# Nanobody mutants against a DsrE family protein

The target is a DsrE family protein from Gammaproteobacteria.

Target sequence: MGETLHYHRILLVRARPGSDASLRGQRRVEAWRNEKARMLVFFHGEGVEHADGEPSTAWRRLAGWHGVSLAVCSGSWIRRHDQPPPEPFVLSSLVEFWNVAIDAREVACFGVADDG

Starting nanobody, numbered sequentially along the chain: QVQLVESGGGLVQPGGSLRLSCVDSRSLLSVSVANWYRQAPGKERELVAALLSDGRALYADSVKGRFTISRDNAKNTVYLQMRDLKPEDTAVYYCNLRYLGNFPGGPWGQGTQVTVSS

Predicted structure:
Amino acid sequence: MGETLHYHRILLVRARPGSDASLRGQRRVEAWRNEKARMLVFFHGEGVEHADGEPSTAWRRLAGWHGVSLAVCSGSWIRRHDQPPPEPFVLSSLVEFWNVAIDAREVACFGVADDG
Amino acid sequence: QVQLVESGGGLVQPGGSLRLSCVDSRSLLSVSVANWYRQAPGKERELVAALLSDGRALYADSVKGRFTISRDNAKNTVYLQMRDLKPEDTAVYYCNLRYLGNFPGGPWGQGTQVTVSS
């Protein structure tokens, strides 16, 4: 399929906004930005709250960089919100996530508080 | 290749209705989320409706009760039924289908223009 995007760097964020794990995740994306590879940040579980309100500001700034995509697990999102997430966050699924992660050079996961 | 085509837009008076269609060559059975976005001049693109594979739907507050997203798997078509249209619904409407194994879904199509004017 010629339209499938290849992601070299993938970040799975399961930690809620403001946690040490989520801050480390943001710093990881900043460190990766010097690479010319595409990056995917996927929010799952409590991590979907990064797309809601003020927490989304830092991620939106990062998405202004070329090659950074933001995706939100639709199942996790609909359990918590009855409105779509704002741009540039897109609804997706864990199945889609794993399908692209299988070919990534690096996948990092930042869970709740203790994902070090 | 993927050829997603939106249609059904047009000029309509306030209070009117339109049904937008989104057709893709691939089977909808592999779609995890079907989305309708819109973009008005000078504004950011916004997600107005999403339909999950299990039938649950999300709507932006501005369109709740007026818009309905649905799909017809036999026709590989996703619909957006818009009722009680208002001038603020004027925008180019884009369909976006999230296929298993195709993330984040590729480039946007041309969209279909909806204009709500007296």

All structures and all shifts in binding described here are computed predictions, untested by experiment.

## 1. Position 98

The mutant with R to Q at position 98, in CDR3, scores level with the starting design. R98 forms a salt bridge with target E96, whereas neutral glutamine only grazes that area. A new hydrogen bond from binder N102 to target T4 may compensate. The starting design remains the running best.

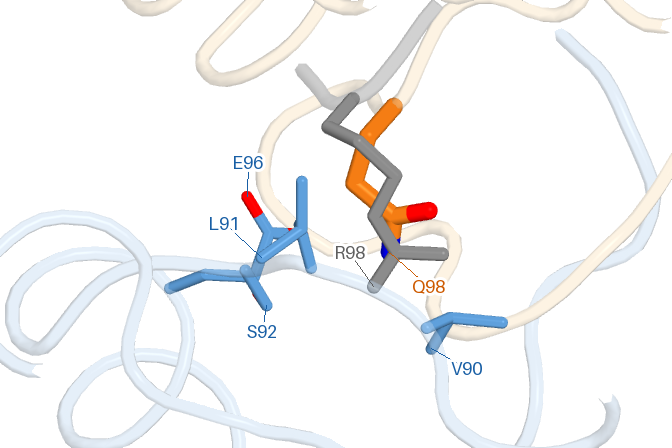
R to Q at position 98 near target L91, S92 and E96, with the old side chain gray, the new one orange and target residues blue. These views use one predicted model apiece and draw its polar contacts as dashes; the description keeps to bonds found in a majority of the models.

## 2. Position 58

With Y replacing L at position 58, in CDR2, predicted affinity decreases sharply. Leucine packs against the target's helical I78 and loop residues D82, Q83 and P84. The mutant has no reliable binding geometry, so a poor fit for the larger, hydroxyl-bearing ring is only an inference.

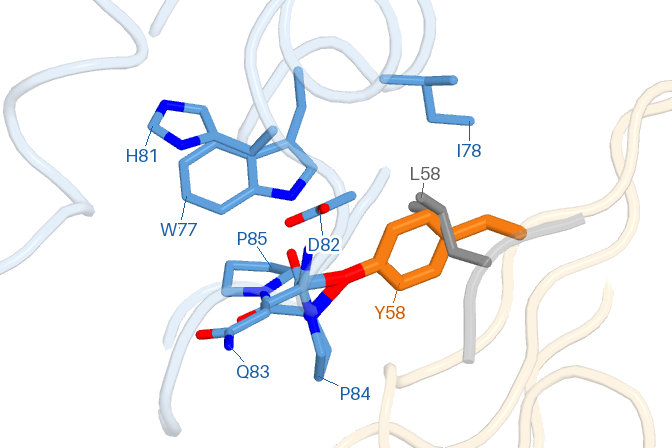
L to Y at position 58 beside target I78, D82, Q83 and P84.

## 3. Position 58

L to G at position 58 scores far below the running best. No dependable complex emerges. Glycine has no side chain to cover target I78 and P84, which suggests that leucine's nonpolar packing matters.

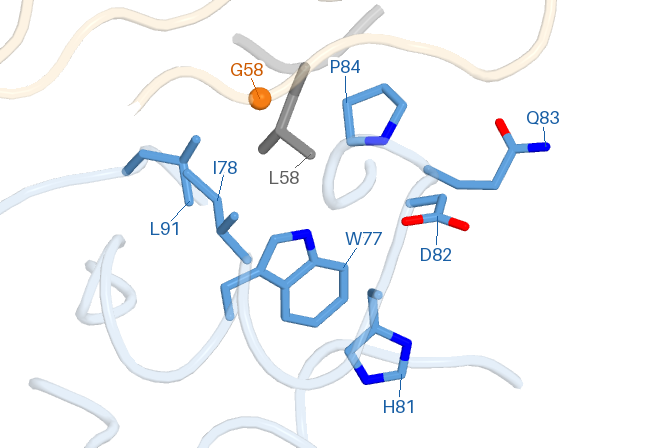
L to G at position 58 beside target W77, I78 and P84.

## 4. Positions 32 and 98

Combining S to R at position 32, in CDR1, with R to F at position 98 greatly decreases predicted affinity. Both original residues engage target E96, by a hydrogen bond and a salt bridge respectively. Disturbing both may be too costly, but the placement is uncertain and neither mutation is isolated.

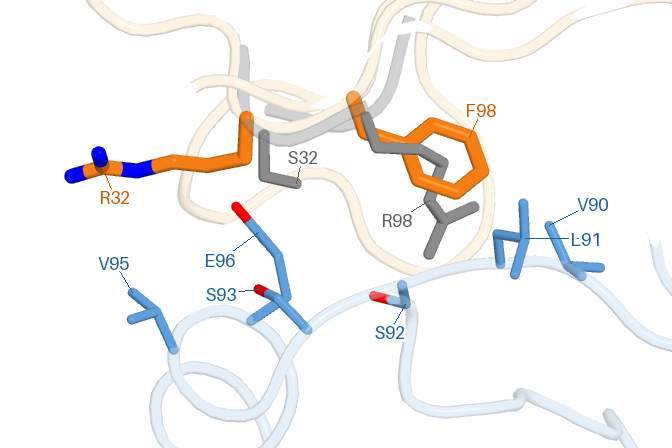
S to R at position 32 and R to F at position 98 near target L91 and E96.

## 5. Positions 104 and 107

P to I at position 104 and P to G at position 107, both in CDR3, leave predicted affinity essentially unchanged. P104 packs against target L5 and Y7, while isoleucine keeps only L5. Position 107 loses a faint touch on target E3, and binder D61 and L100 release target Q83 and V95. These losses appear tolerable, but the mutant is not kept.

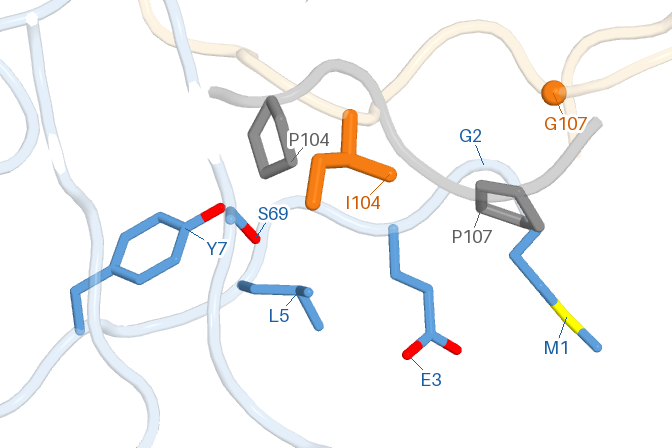
P to I at position 104 and P to G at position 107 near target E3, L5 and Y7.

## 6. Positions 98 and 100

A mutant carrying R to I at position 98 and L to I at position 100 scores well below the running best. Isoleucine cannot reproduce the salt bridge to target E96, and its branching could alter the packing that L100 makes on target V95. Without a trustworthy model of the complex, the cause stays open.

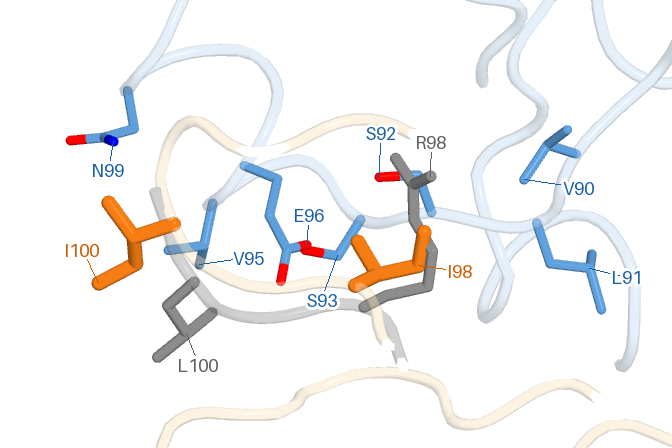
R to I at position 98 and L to I at position 100 near target V95 and E96.

## 7. Positions 26 and 33

Predicted affinity decreases steeply with R to K at position 26 and V to A at position 33, both in CDR1. R26 rests on target M1, and V33 on the strand residue L91. Lysine preserves the charge, while alanine offers less hydrophobic surface. The mutant cannot be placed confidently, and either change could be responsible.

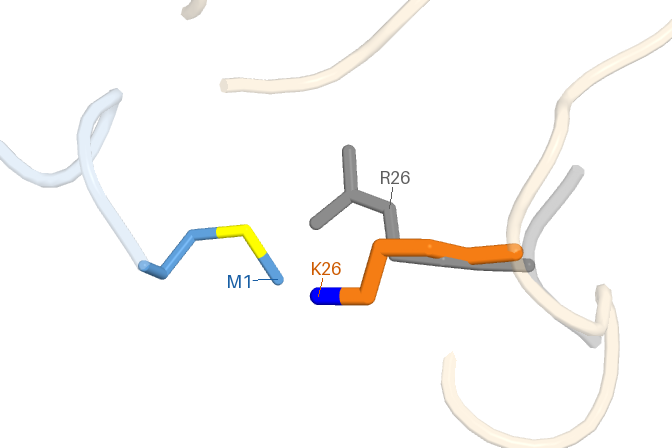
R to K at position 26 near target M1, with the mutant laid onto the earlier design's pose.

## 8. Positions 100 and 103

L to R at position 100, together with F to Y at position 103, scores above the running best. Arginine gives up leucine's packing on target V95 and only skims the surface. Tyrosine retains phenylalanine's contacts with target Y7, L40, A71, S92, E96 and V100, though not F42. It adds a hydrogen bond to target S92 and a backbone hydrogen bond to Y7.

A hydroxyl plausibly suits this largely nonpolar site because serine offers it a partner, although the gain belongs to the pair of mutations. Both are carried forward in the new running best.

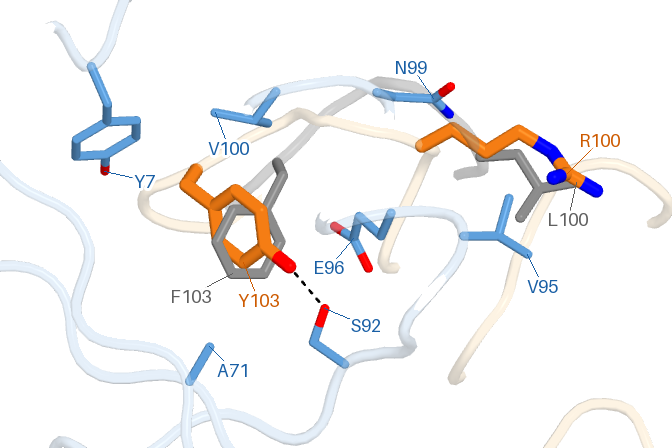
L to R at position 100 and F to Y at position 103 near target Y7, S92, V95 and E96.

## 9. Positions 58 and 98

L to I at position 58 with R to G at position 98 brings a large decrease in predicted affinity. Isoleucine reshapes a side chain that now also packs on target L91, and glycine removes the charge facing E96. The binding mode is unresolved, and the two effects cannot be separated.

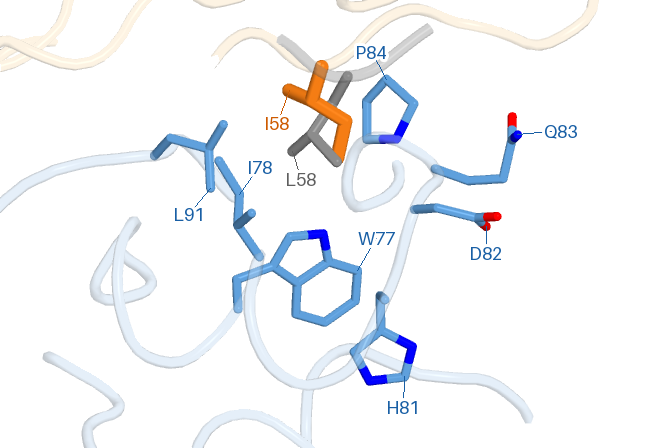
L to I at position 58 beside target I78, P84 and L91.

## 10. Position 99

Changing Y to I at position 99, in CDR3, scores about even with the running best. Tyrosine scarcely reaches target E96, and the isoleucine mutant makes a backbone hydrogen bond to it. The ring seems dispensable, but the mutation is not retained.

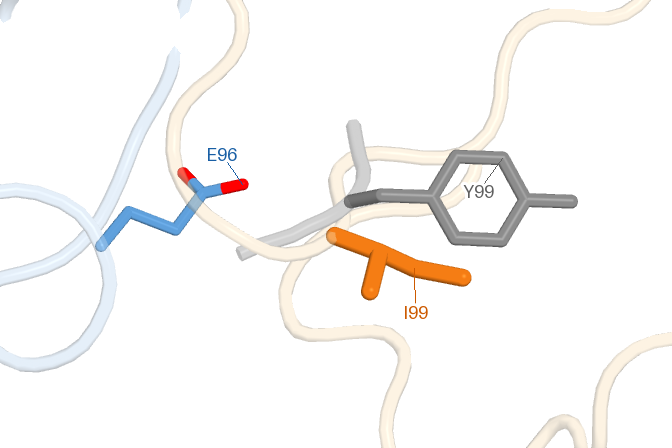
Y to I at position 99 near target E96.

## 11. Positions 98 and 103

With R to H at position 98 and Y to F at position 103, the mutant scores far below the running best. Histidine, shorter and mostly neutral, is a poor salt-bridge partner for target E96, and phenylalanine lacks a hydroxyl for target S92. Either loss could matter, but no credible complex is available to show it.

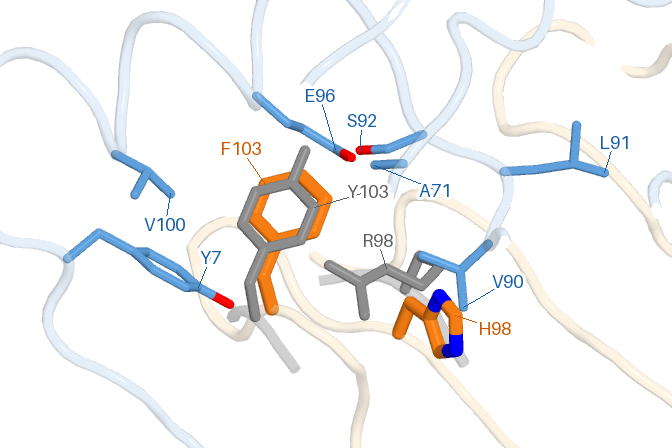
R to H at position 98 and Y to F at position 103 near target Y7, S92 and E96.

## 12. Position 100

R to F at position 100 decreases predicted affinity. Arginine lies loosely near target V95, E96 and N99, and phenylalanine merely brushes N99. Positive charge near the glutamate may help, though such faint contacts explain little.

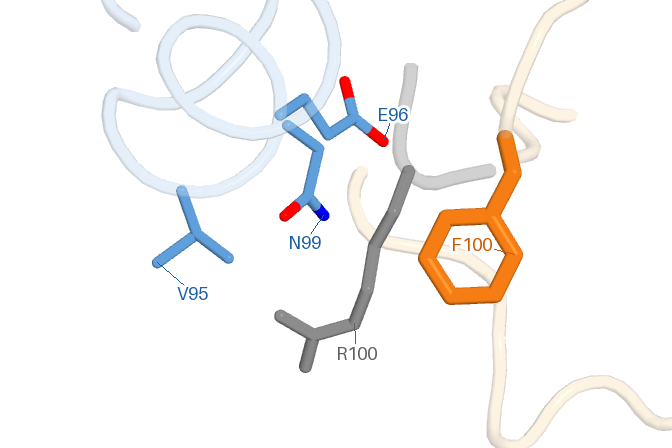
R to F at position 100 near target V95, E96 and N99.

## 13. Position 104

Predicted affinity increases greatly with P to R at position 104. Proline here only grazes target Y7 and S69, and arginine adds just a light touch on L5, so direct contacts do not explain the gain. Nearby, binder G101 gains backbone hydrogen bonds to target L5 and E96, while binder L52 trades target I78 for L91.

CDR3 may be settling into a better conformation, although replacing this proline with isoleucine in an earlier double mutant brought no gain. This mutant becomes the running best.

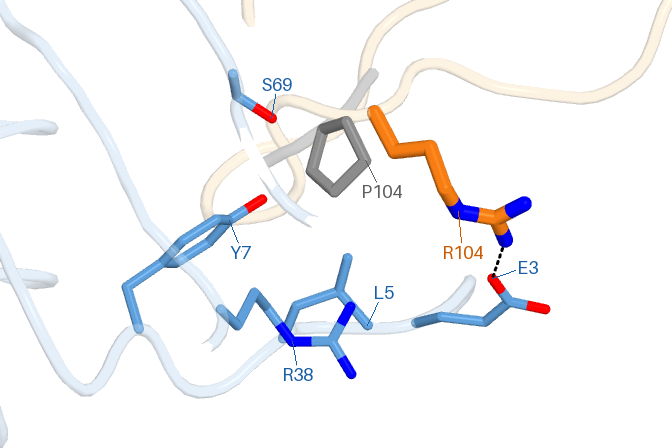
P to R at position 104 near target L5, Y7 and S69.

## 14. Positions 98 and 103

The pairing of R to Q at position 98 and Y to F at position 103 scores far below the running best. Glutamine keeps arginine's packing on target V90 and its hydrogen bond to the L91 backbone, but loses the E96 salt bridge. Phenylalanine regains target F42 and loses the hydrogen bond to S92. Binder S32 also stops bonding to E96.

Glutamine alone was tolerated in the starting design, so the cost may lie in the missing hydroxyl, the combined losses or the changed loop.

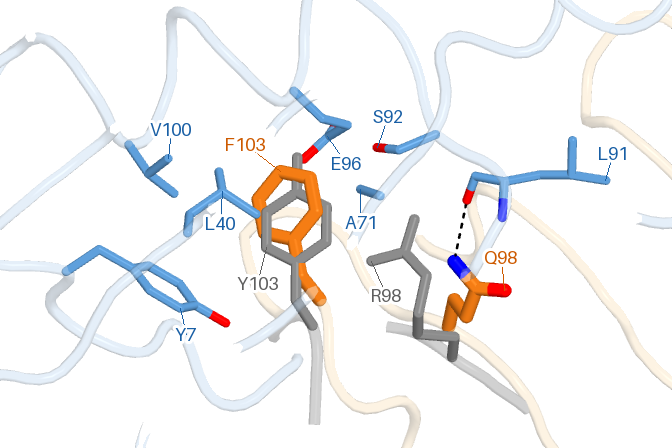
R to Q at position 98 and Y to F at position 103 near target L91, S92 and E96.

## 15. Position 102

N to G at position 102, in CDR3, causes predicted affinity to decrease substantially. Asparagine hydrogen-bonds to the backbone of target E3 and packs on E3 and L5, whereas glycine makes only glancing contact with E96. The backbone bond between binder G101 and target L5 also disappears. N102 probably helps secure the target's N-terminal segment.

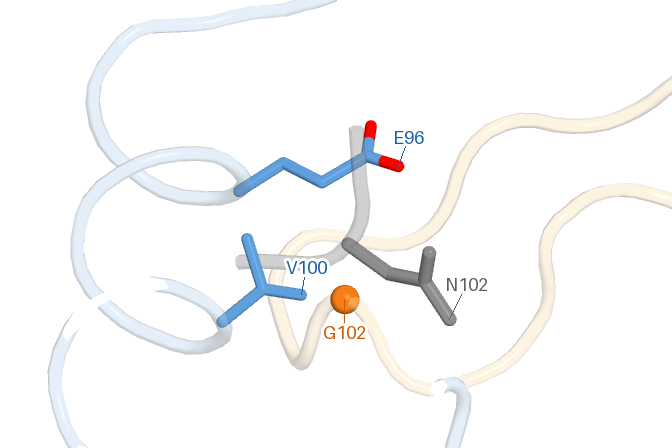
N to G at position 102 near target E96 and V100, with the old binder laid onto the new pose.

## 16. Position 58

The mutant with L to F at position 58 scores below the running best. Phenylalanine keeps all of leucine's partners and adds target W77, while binder D61 gains hydrogen bonds to target Q83. The added contacts do not explain the decline, but leucine may simply fit with less strain.

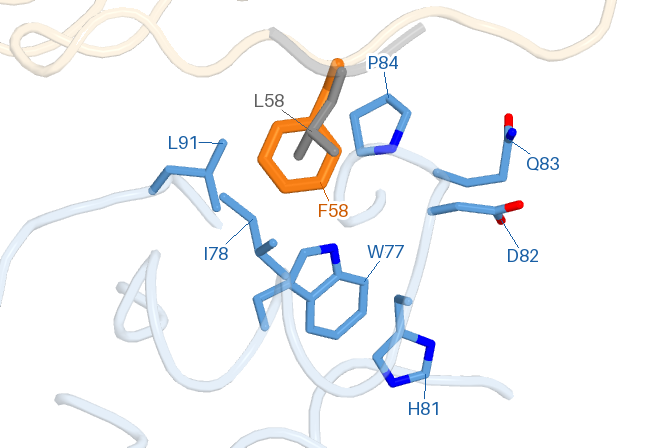
L to F at position 58 beside target W77, I78, P84 and L91.

## What the predictions favor

The best design overall is mutant 13, which scores far above the start and has a confidently modelled interface. It carries L to R at position 100, F to Y at position 103 and P to R at position 104.

Final sequence: QVQLVESGGGLVQPGGSLRLSCVDSRSLLSVSVANWYRQAPGKERELVAALLSDGRALYADSVKGRFTISRDNAKNTVYLQMRDLKPEDTAVYYCNLRYRGNYRGGPWGQGTQVTVSS

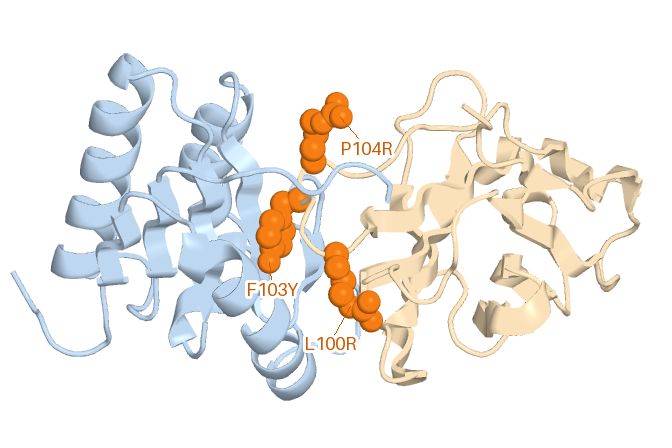
The final complex, with the target pale blue, the binder pale orange and side chains that differ from the start as orange spheres.

The predictions favor a binder that combines fitted nonpolar packing with well-placed polar partners. In CDR3, Y103 sets an aromatic ring against target Y7, L40, A71 and V100 and a hydroxyl near S92. The small polar N102 and the backbone of G101 hold the target's N-terminal segment. Target E96 is met by the hydroxyl of binder S32 and the charge of R98. Arginine is also favored at 100 and 104, despite little direct contact.

In CDR2, position 58 is best served by a medium-sized leucine against target I78, P84 and L91. Binder V33 adds packing on L91, and framework K64 pairs with target D82, though neither is tested alone.

The changes to avoid are glycine or aromatic rings at 58, phenylalanine at 100 and glycine at 102. Replacing R98 alongside a second interface residue also fares badly in every combination tried.